# Substitutions in an antibody Fv against La-related protein 1

The target is isoform 2 of La-related protein 1, whose residues appear without a prefix: MGSSHHHHHHSQELLKDYIKRQIEYYFSVDNLERDFFLRRKMDADGFLPITLIASFHRVQALTTDISLIFAALKDSKVVEIVDEKVRRREEPEKWPLPP

The starting Fv, with heavy (H:) and light (L:) chains each numbered sequentially: VH: QVQLQESGPGLVAPSQSLSITCTVSGFSLEFESINWVRQPPGKGLEWLGMIALLDITSYNSALKSRLSISKDNSKSQVFLKMNSLHTDDTARYYCARTLPSGAMYWGQGTTVTVSS VL: DIVLTQSPASLSASVGETVTITCRASGNLNNKLAWYQQKQGKSPQLLVYYASYLEDGVPSRFSGSGSGTQYSLKINSLQPDDFGSYYCQHDGLSVTFGGGTKLEIK

Modelled complex:
Amino acid sequence: MGSSHHHHHHSQELLKDYIKRQIEYYFSVDNLERDFFLRRKMDADGFLPITLIASFHRVQALTTDISLIFAALKDSKVVEIVDEKVRRREEPEKWPLPP
Amino acid sequence: QVQLQESGPGLVAPSQSLSITCTVSGFSLEFESINWVRQPPGKGLEWLGMIALLDITSYNSALKSRLSISKDNSKSQVFLKMNSLHTDDTARYYCARTLPSGAMYWGQGTTVTVSS
Amino acid sequence: DIVLTQSPASLSASVGETVTITCRASGNLNNKLAWYQQKQGKSPQLLVYYASYLEDGVPSRFSGSGSGTQYSLKINSLQPDDFGSYYCQHDGLSVTFGGGTKLEIK
Repeated sequence: MGSSHHHHHHSQELLKDYIKRQIEYYFSVDNLERDFFLRRKMDADGFLPITLIASFHRVQALTTDISLIFAALKDSKVVEIVDEKVRRREEPEKWPLPP
Repeated sequence: QVQLQESGPGLVAPSQSLSITCTVSGFSLEFESINWVRQPPGKGLEWLGMIALLDITSYNSALKSRLSISKDNSKSQVFLKMNSLHTDDTARYYCARTLPSGAMYWGQGTTVTVSS
Repeated sequence: DIVLTQSPASLSASVGETVTITCRASGNLNNKLAWYQQKQGKSPQLLVYYASYLEDGVPSRFSGSGSGTQYSLKINSLQPDDFGSYYCQHDGLSVTFGGGTKLEIK
């Protein structure tokens, strides 16, 4: 129990780092230039619902816990969370596709 | 510019092993899902398996005992190995990048012929 | 594992006709279904993703529709360049392809 508790906490910090880096990749300039699905789902302010991001199979392979995704993204310098939505911090309005 | 290119042996004898390399550029291999798909001459598409973040792999259950997928993120390469080849393994082999939508962008493929 | 049943297996049609290809799934796909065109000797090319979104550069005469377990690809006003094979695909924890539809000029 004690050894497993320490291992679980350490593994959870590593897991949060991977979750953050995966989602930051989706919002990278390199990805958004090619990823019209994400851009089509964005609202006019550049936000995607965190529930949509959580539904991606690559994110589900890491976690199904929305709270863990929030915790992982809290200190991100690439994305920001507002009202359970996520967007790129820099030039967020550049990326949505016109209606 | 995104590119995937397969490189394989061309001709291989039955009972031997197949090794194919997928070299990628224009995206981060670490965070992408790379799939292997094959197509026998005149036949449909058959998914073989995939590799993603943390080297998590998934395989076609019918072929799992013969397949191994690995990658080297620093070289931008994904590797397919298939053991105990049969002539039925003759096909064009593709690697493909899968997007969050679930759609795939394909390499041009490499033909492997398994023949005595 | 999800099974995709694609129909018809082959189809002959004339330039200018409208054709529909269907893809039926053994379980709910939640719209994670794509359509590909493959010309002889070439790799598959994405036409439609997430059931109904056209890939950039694909002519608007192509359209995808459906939900749940039933999906369709429709091609209006067939052009000579549209003949070839078509595949549906689902990306779950494992990837599944339909059996294909060969579209031939009549």

All structures and binding outcomes here are computed predictions, with no measurements behind them.

## H:Phe31 to Tyr and H:Met50 to Phe

H:Phe31 lies against Arg21, Gln22 and Tyr25, while H:Met50 grazes Arg58. With tyrosine and phenylalanine in their places, the variant is predicted to bind about as well as the starting design, which remains the incumbent. H:Tyr31 still covers Arg21 and Tyr25, suggesting that either ring serves. New contacts, including H:Phe50 against His57, bring no net gain.

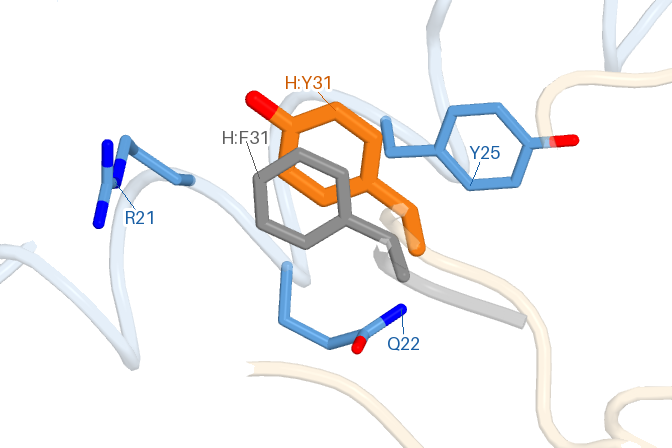
H:Phe31 to Tyr beside Arg21, Gln22 and Tyr25, with the old side chain gray, the new one orange and target residues blue. Throughout, dashed lines are the polar contacts of just the one model drawn; the text counts only contacts that most of the models share.

## H:Leu54 to Ile and H:Ser101 to Ile

Isoleucine replaces both H:Leu54, which contacts Tyr18 and Leu62, and H:Ser101, which rests on Phe37. Predicted binding is essentially unchanged, and neither substitution is kept. H:Ile101 reaches Phe56 as well as Phe37, but H:Ile54 and H:Leu53 lose Leu62, so gains and losses may cancel.

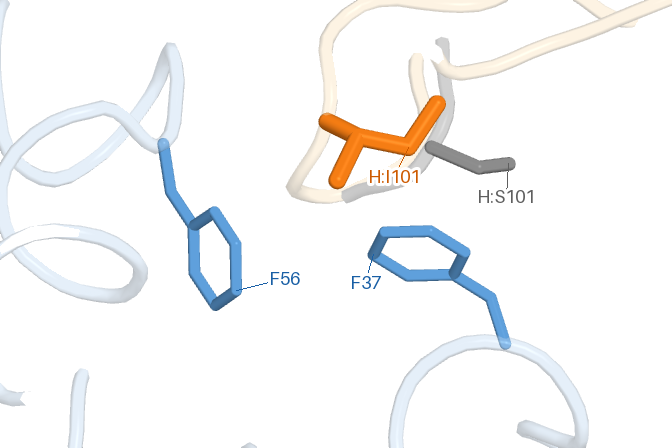
H:Ser101 to Ile, with Phe37 and Phe56.

## H:Gly26 to Arg and H:Glu30 to Arg

The H:Gly26 backbone hydrogen-bonds to Arg34, and H:Glu30 forms a salt bridge with Arg21. Making both arginine is expected to give a far weaker binder. The complex cannot be modelled reliably, but repulsion is a plausible cause, since each new positive charge would sit near a target arginine.

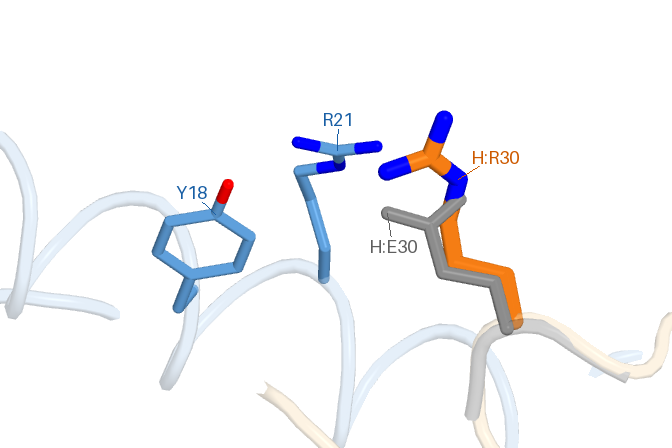
H:Glu30 to Arg, overlaid on the incumbent's pose, with Tyr18 and Arg21.

## H:Phe31 to Gln and L:Leu93 to Ser

Glutamine replaces the H:Phe31 ring that meets Arg21, Gln22 and Tyr25, and serine replaces L:Leu93, which brushes His57. This variant is predicted to bind much worse. Its placement on the target is uncertain. Lost aromatic packing could be responsible, though the light-chain change may contribute.

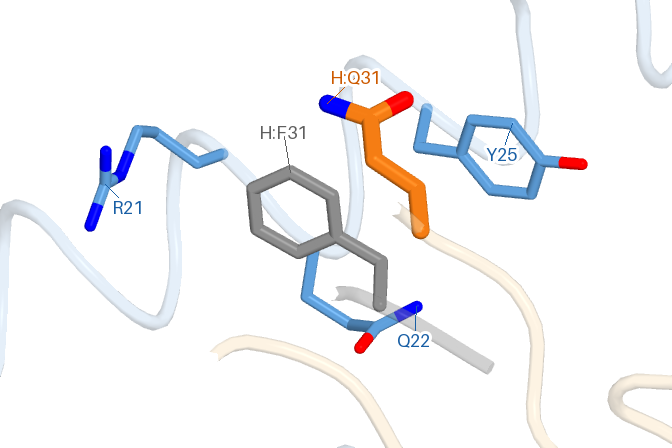
H:Phe31 to Gln, with Arg21, Gln22 and Tyr25.

## H:Phe27 to Gly and L:Tyr50 to Asn

H:Phe27, in marginal contact with Tyr25 and Arg34, becomes glycine, while L:Tyr50, against Phe37 and Lys41, becomes asparagine. A weaker binder is expected, and no dependable geometry emerges. Removing the first ring might loosen CDR-H1, and removing the second might uncover Phe37.

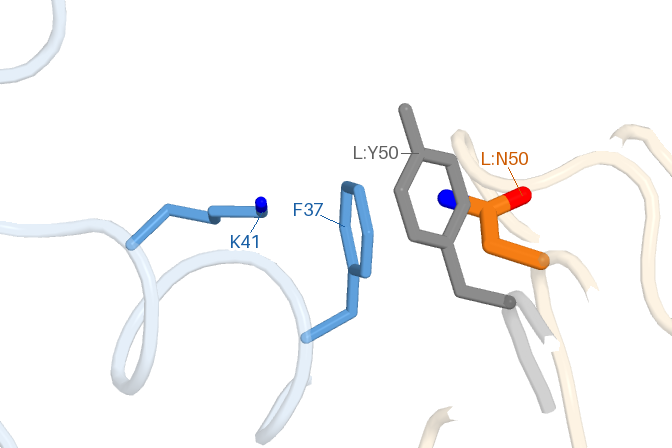
L:Tyr50 to Asn, with Phe37 and Lys41.

## H:Leu54 to Phe and L:Lys32 to Gln

Here phenylalanine replaces H:Leu54 beside Tyr18 and Leu62, and glutamine replaces L:Lys32, which skims Ser55, Phe56 and His57. The variant is predicted to bind worse. Without a trustworthy model of the complex, crowding near Tyr18 is only a guess. The starting design is still the incumbent.

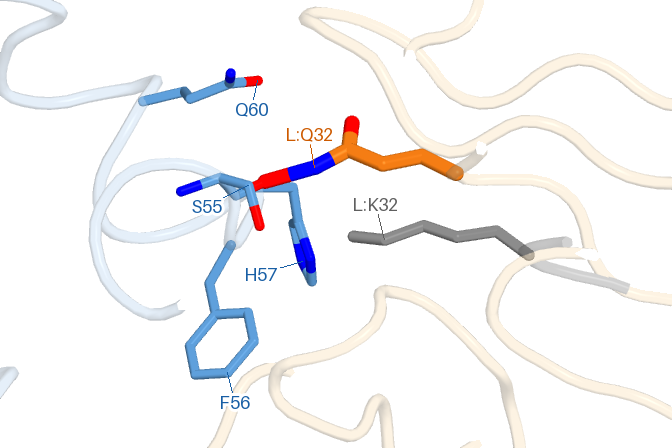
L:Lys32 to Gln, with Ser55, Phe56, His57 and Gln60.

## H:Leu54 to Gly and H:Pro100 to Ser

Glycine removes the H:Leu54 side chain from Tyr18 and Leu62, and serine replaces H:Pro100 among Tyr26, Asp35 and Phe56. The variant is predicted to bind better and becomes the incumbent. H:Ser100 hydrogen-bonds to Asp35, whereas proline has no donor to offer a carboxylate. That bond may outweigh the packing lost, including at Leu62, although H:Gly54 could also help by relaxing its loop.

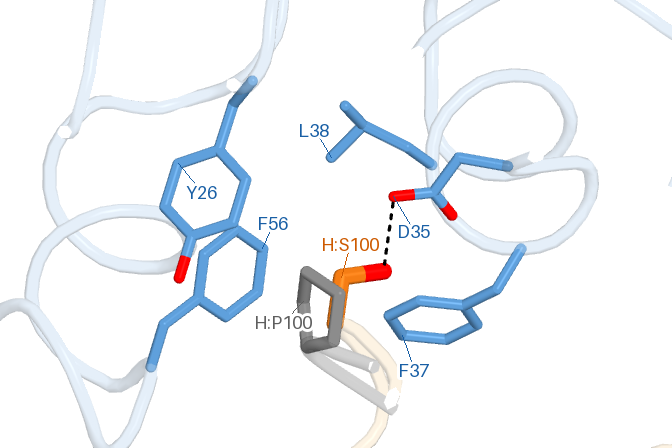
H:Pro100 to Ser, with Tyr26, Asp35 and Phe56.

## H:Leu53 to Phe and H:Thr98 to Asn

H:Leu53 now sits against Tyr18 and Gln22, and H:Thr98 just reaches Arg58. Changing them to phenylalanine and asparagine is expected to make a stronger binder, and both are carried forward. H:Phe53 contacts Tyr18 and Arg21, whose flat groups plausibly suit a ring. H:Asn98 only brushes His57 and Arg58, but its contribution cannot be separated.

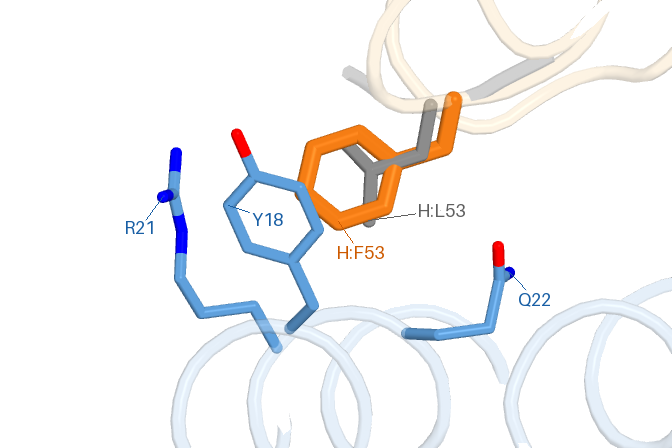
H:Leu53 to Phe, with Tyr18, Arg21 and Gln22.

## H:Phe53 to Gln and H:Ser100 to Pro

Glutamine takes the place of H:Phe53 against Tyr18 and Arg21. H:Ser100, which bonds to Asp35 and touches Phe56, reverts to proline. The result is predicted to bind far worse. H:Gln53 keeps Tyr18 and hydrogen-bonds to its backbone but loses Arg21, while proline recovers its old packing without the Asp35 bond. Apparently neither the ring nor the hydroxyl is restored in kind, and either loss could account for the drop.

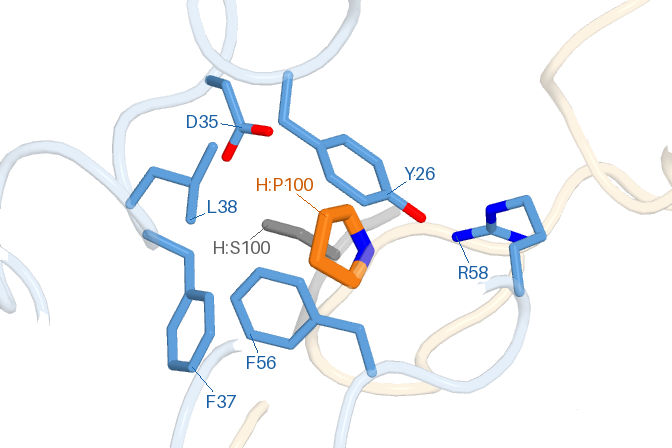
H:Ser100 to Pro, with Tyr26, Asp35 and Phe56.

## L:Tyr49 to Lys and L:Leu93 to Ser

The framework residue L:Tyr49 leans on Phe37 and hydrogen-bonds to Arg40, and L:Leu93 now covers Gln60 and Ala61. With lysine and serine there, a much weaker binder is expected. L:Lys49 retains Phe37 but loses the bond to Arg40, which may repel it. L:Ser93 makes no lasting contact, probably because it is too short.

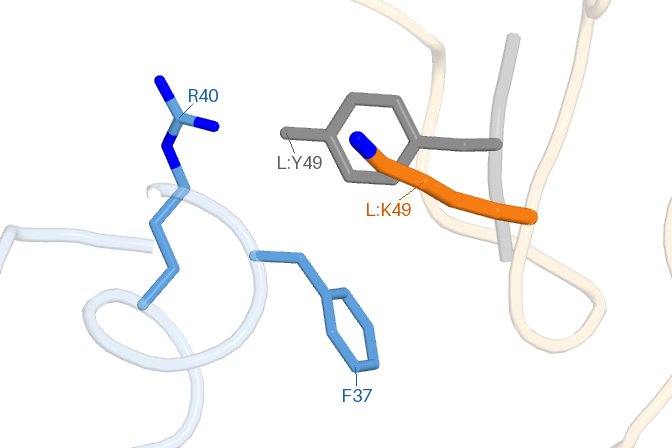
L:Tyr49 to Lys, with Phe37 and Arg40.

## H:Leu99 to Tyr

On its own, tyrosine replaces H:Leu99, which grazes Arg58. The variant is predicted to bind worse. The ring engages Arg58 no further, and although L:Tyr53 gains Lys41, the backbone hydrogen bonds from H:Phe31 to Gln22 and from L:Gly92 to His57 disappear. The extra bulk may displace neighbouring loops.

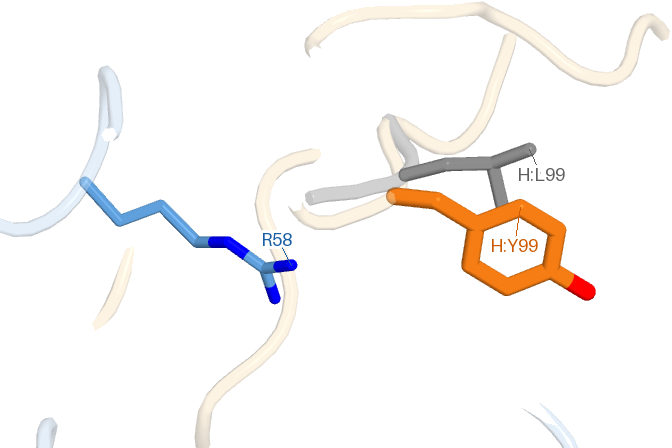
H:Leu99 to Tyr, with Arg58.

## L:Gly92 to Ser

L:Gly92, whose backbone hydrogen-bonds to His57, becomes serine. This variant is expected to be a stronger binder and takes over as incumbent. The same bond persists and nothing is added, so the contacts do not explain the gain. Serine may simply make CDR-L3 less flexible.

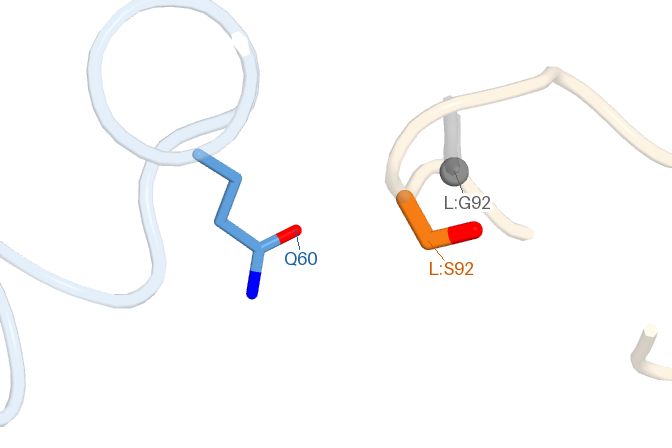
L:Gly92 to Ser, with Gln60.

## L:Tyr49 to Gln and L:Tyr50 to Arg

Both tyrosines contact Phe37, and L:Tyr49 also bonds to Arg40. Exchanging them for glutamine and arginine gives a variant predicted to bind far worse. Both replacements still reach Phe37, but the Arg40 bond goes, as do the H:Phe31 backbone bonds and the salt bridge from H:Glu32 to Arg58. Flexible polar chains probably cover Phe37 less well than rings, and L:Arg50 adds positive charge near Arg40 and Lys41.

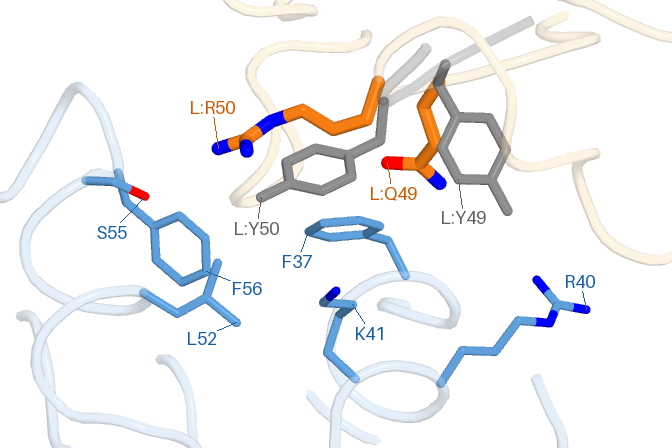
L:Tyr49 to Gln and L:Tyr50 to Arg, with Phe37, Arg40 and Lys41.

## H:Ala52 to Met and L:Ser94 to Lys

Neither H:Ala52 nor L:Ser94 touches the target consistently. With methionine and lysine in their places, the Fv is predicted to bind better, and both are kept. H:Met52 reaches His57, Arg58 and Ala61, while L:Lys94 stays unengaged. Elsewhere, L:Asp56 gains a salt bridge to Arg40, and H:Gly26 and L:Ser92 lose their backbone bonds to the target. Methionine filling unused space is the likeliest explanation, though it is not tested alone.

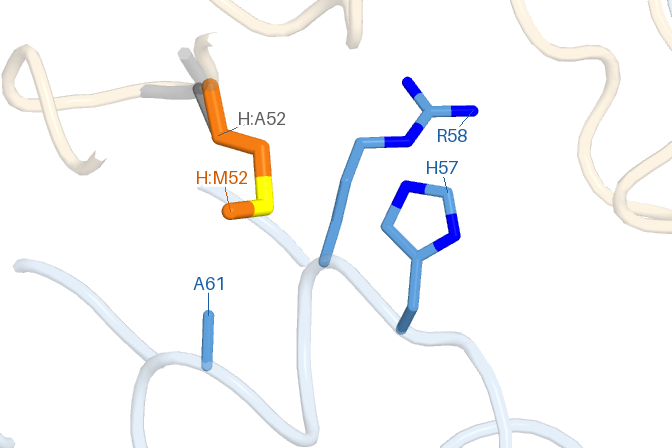
H:Ala52 to Met, with His57, Arg58 and Ala61.

## H:Met52 to His and L:Tyr50 to Leu

Histidine replaces H:Met52 against His57, Arg58 and Ala61, and leucine replaces L:Tyr50 against Phe37 and Lys41. The expected result is a far weaker binder. H:His52 hydrogen-bonds to Gln22 and the Arg58 backbone, but loses packing against His57, as do H:Ser33 and H:Met50. L:Leu50 keeps only Phe37. The new bonds seem not to repay the lost packing.

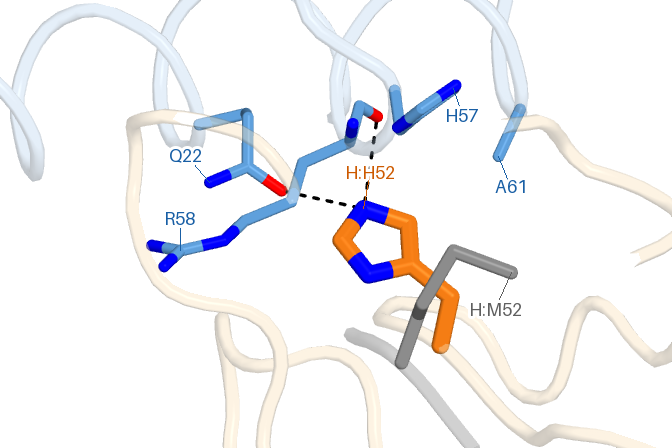
H:Met52 to His, with Gln22, His57, Arg58 and Ala61.

## H:Arg97 to Pro and L:Tyr50 to Phe

H:Arg97, close to the similarly charged Arg34, becomes proline, and L:Tyr50, on Phe37 and Lys41, becomes phenylalanine. The variant is predicted to bind about equally well, so the incumbent stays. L:Phe50 preserves both contacts, suggesting that the ring matters more than the hydroxyl. Removing the like-charge pair gives no evident benefit in this combination.

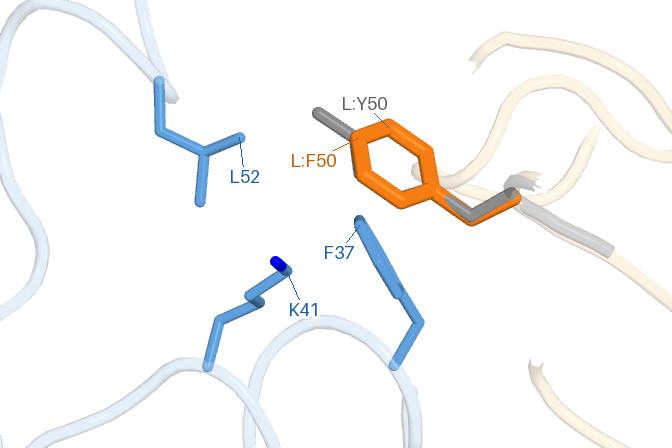
L:Tyr50 to Phe, with Phe37, Lys41 and Leu52.

## H:Phe31 to Ile and L:Leu93 to Lys

H:Phe31 rests on Arg21 and Tyr25, with backbone bonds to Gln22 and Arg58, while L:Leu93 spans His57, Gln60 and Ala61. With isoleucine and lysine substituted, the variant is predicted to bind much worse. H:Ile31 touches Gln22 and Tyr25 but loses Arg21 and both bonds, L:Lys93 finds no stable partner, and H:Met52 loses His57 and Arg58. A branched side chain may seat CDR-H1 poorly, and lysine may be ill suited to leucine's packing role.

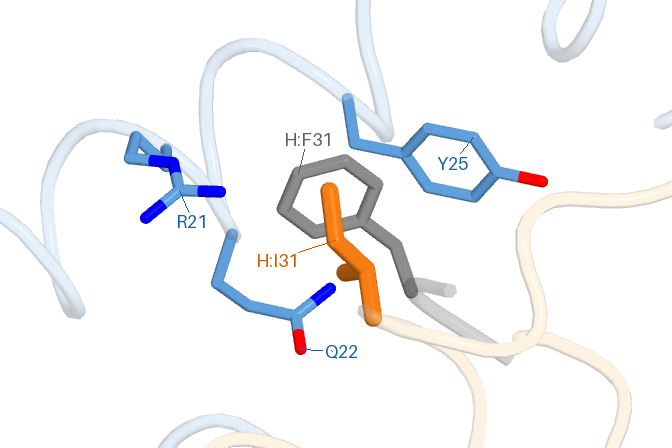
H:Phe31 to Ile, with Arg21, Gln22 and Tyr25.

## The final design and what the target favors

The best design overall combines H:Ala52 to Met, H:Leu53 to Phe, H:Leu54 to Gly, H:Thr98 to Asn, H:Pro100 to Ser, L:Gly92 to Ser and L:Ser94 to Lys. It is predicted to bind far better than the start, with a confidently modelled interface.

Its sequence: VH: QVQLQESGPGLVAPSQSLSITCTVSGFSLEFESINWVRQPPGKGLEWLGMIMFGDITSYNSALKSRLSISKDNSKSQVFLKMNSLHTDDTARYYCARNLSSGAMYWGQGTTVTVSS VL: DIVLTQSPASLSASVGETVTITCRASGNLNNKLAWYQQKQGKSPQLLVYYASYLEDGVPSRFSGSGSGTQYSLKINSLQPDDFGSYYCQHDSLKVTFGGGTKLEIK

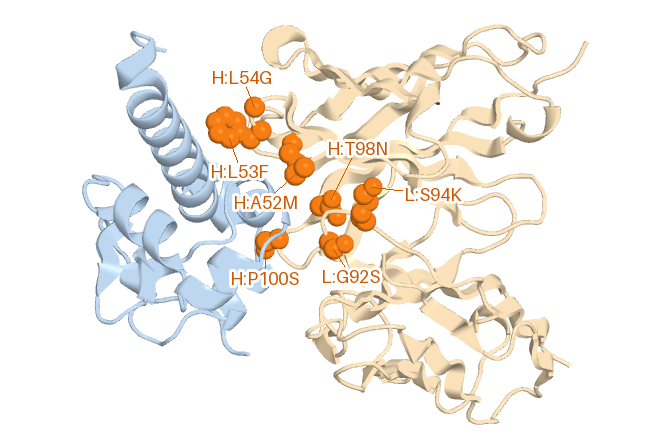
The final complex, with the target pale blue, the binder pale orange and side chains that differ from the start as orange spheres.

Most substitutions come in pairs, so preferences at single positions are inferences. The predictions favor rings where the target sets an aromatic residue beside a basic one: Phe or Tyr at H:31 against Tyr25 and Arg21, Phe at H:53 against Tyr18 and Arg21, and Tyr at L:49 with Tyr or Phe at L:50 around Phe37, Arg40 and Lys41. Around His57 and Ala61, they favor the nonpolar reach of H:Met52 and L:Leu93, with serine preferred to glycine at L:92. The favored polar partners are a small donor at H:100 for Asp35, and the acidic H:Glu30, H:Glu32 and L:Asp56 for Arg21, Arg58 and Arg40, respectively.

The predictions argue against new positive charge facing the target's arginines, extra bulk at H:99, and trading the contacting rings for polar or aliphatic side chains, even when a new hydrogen bond appears.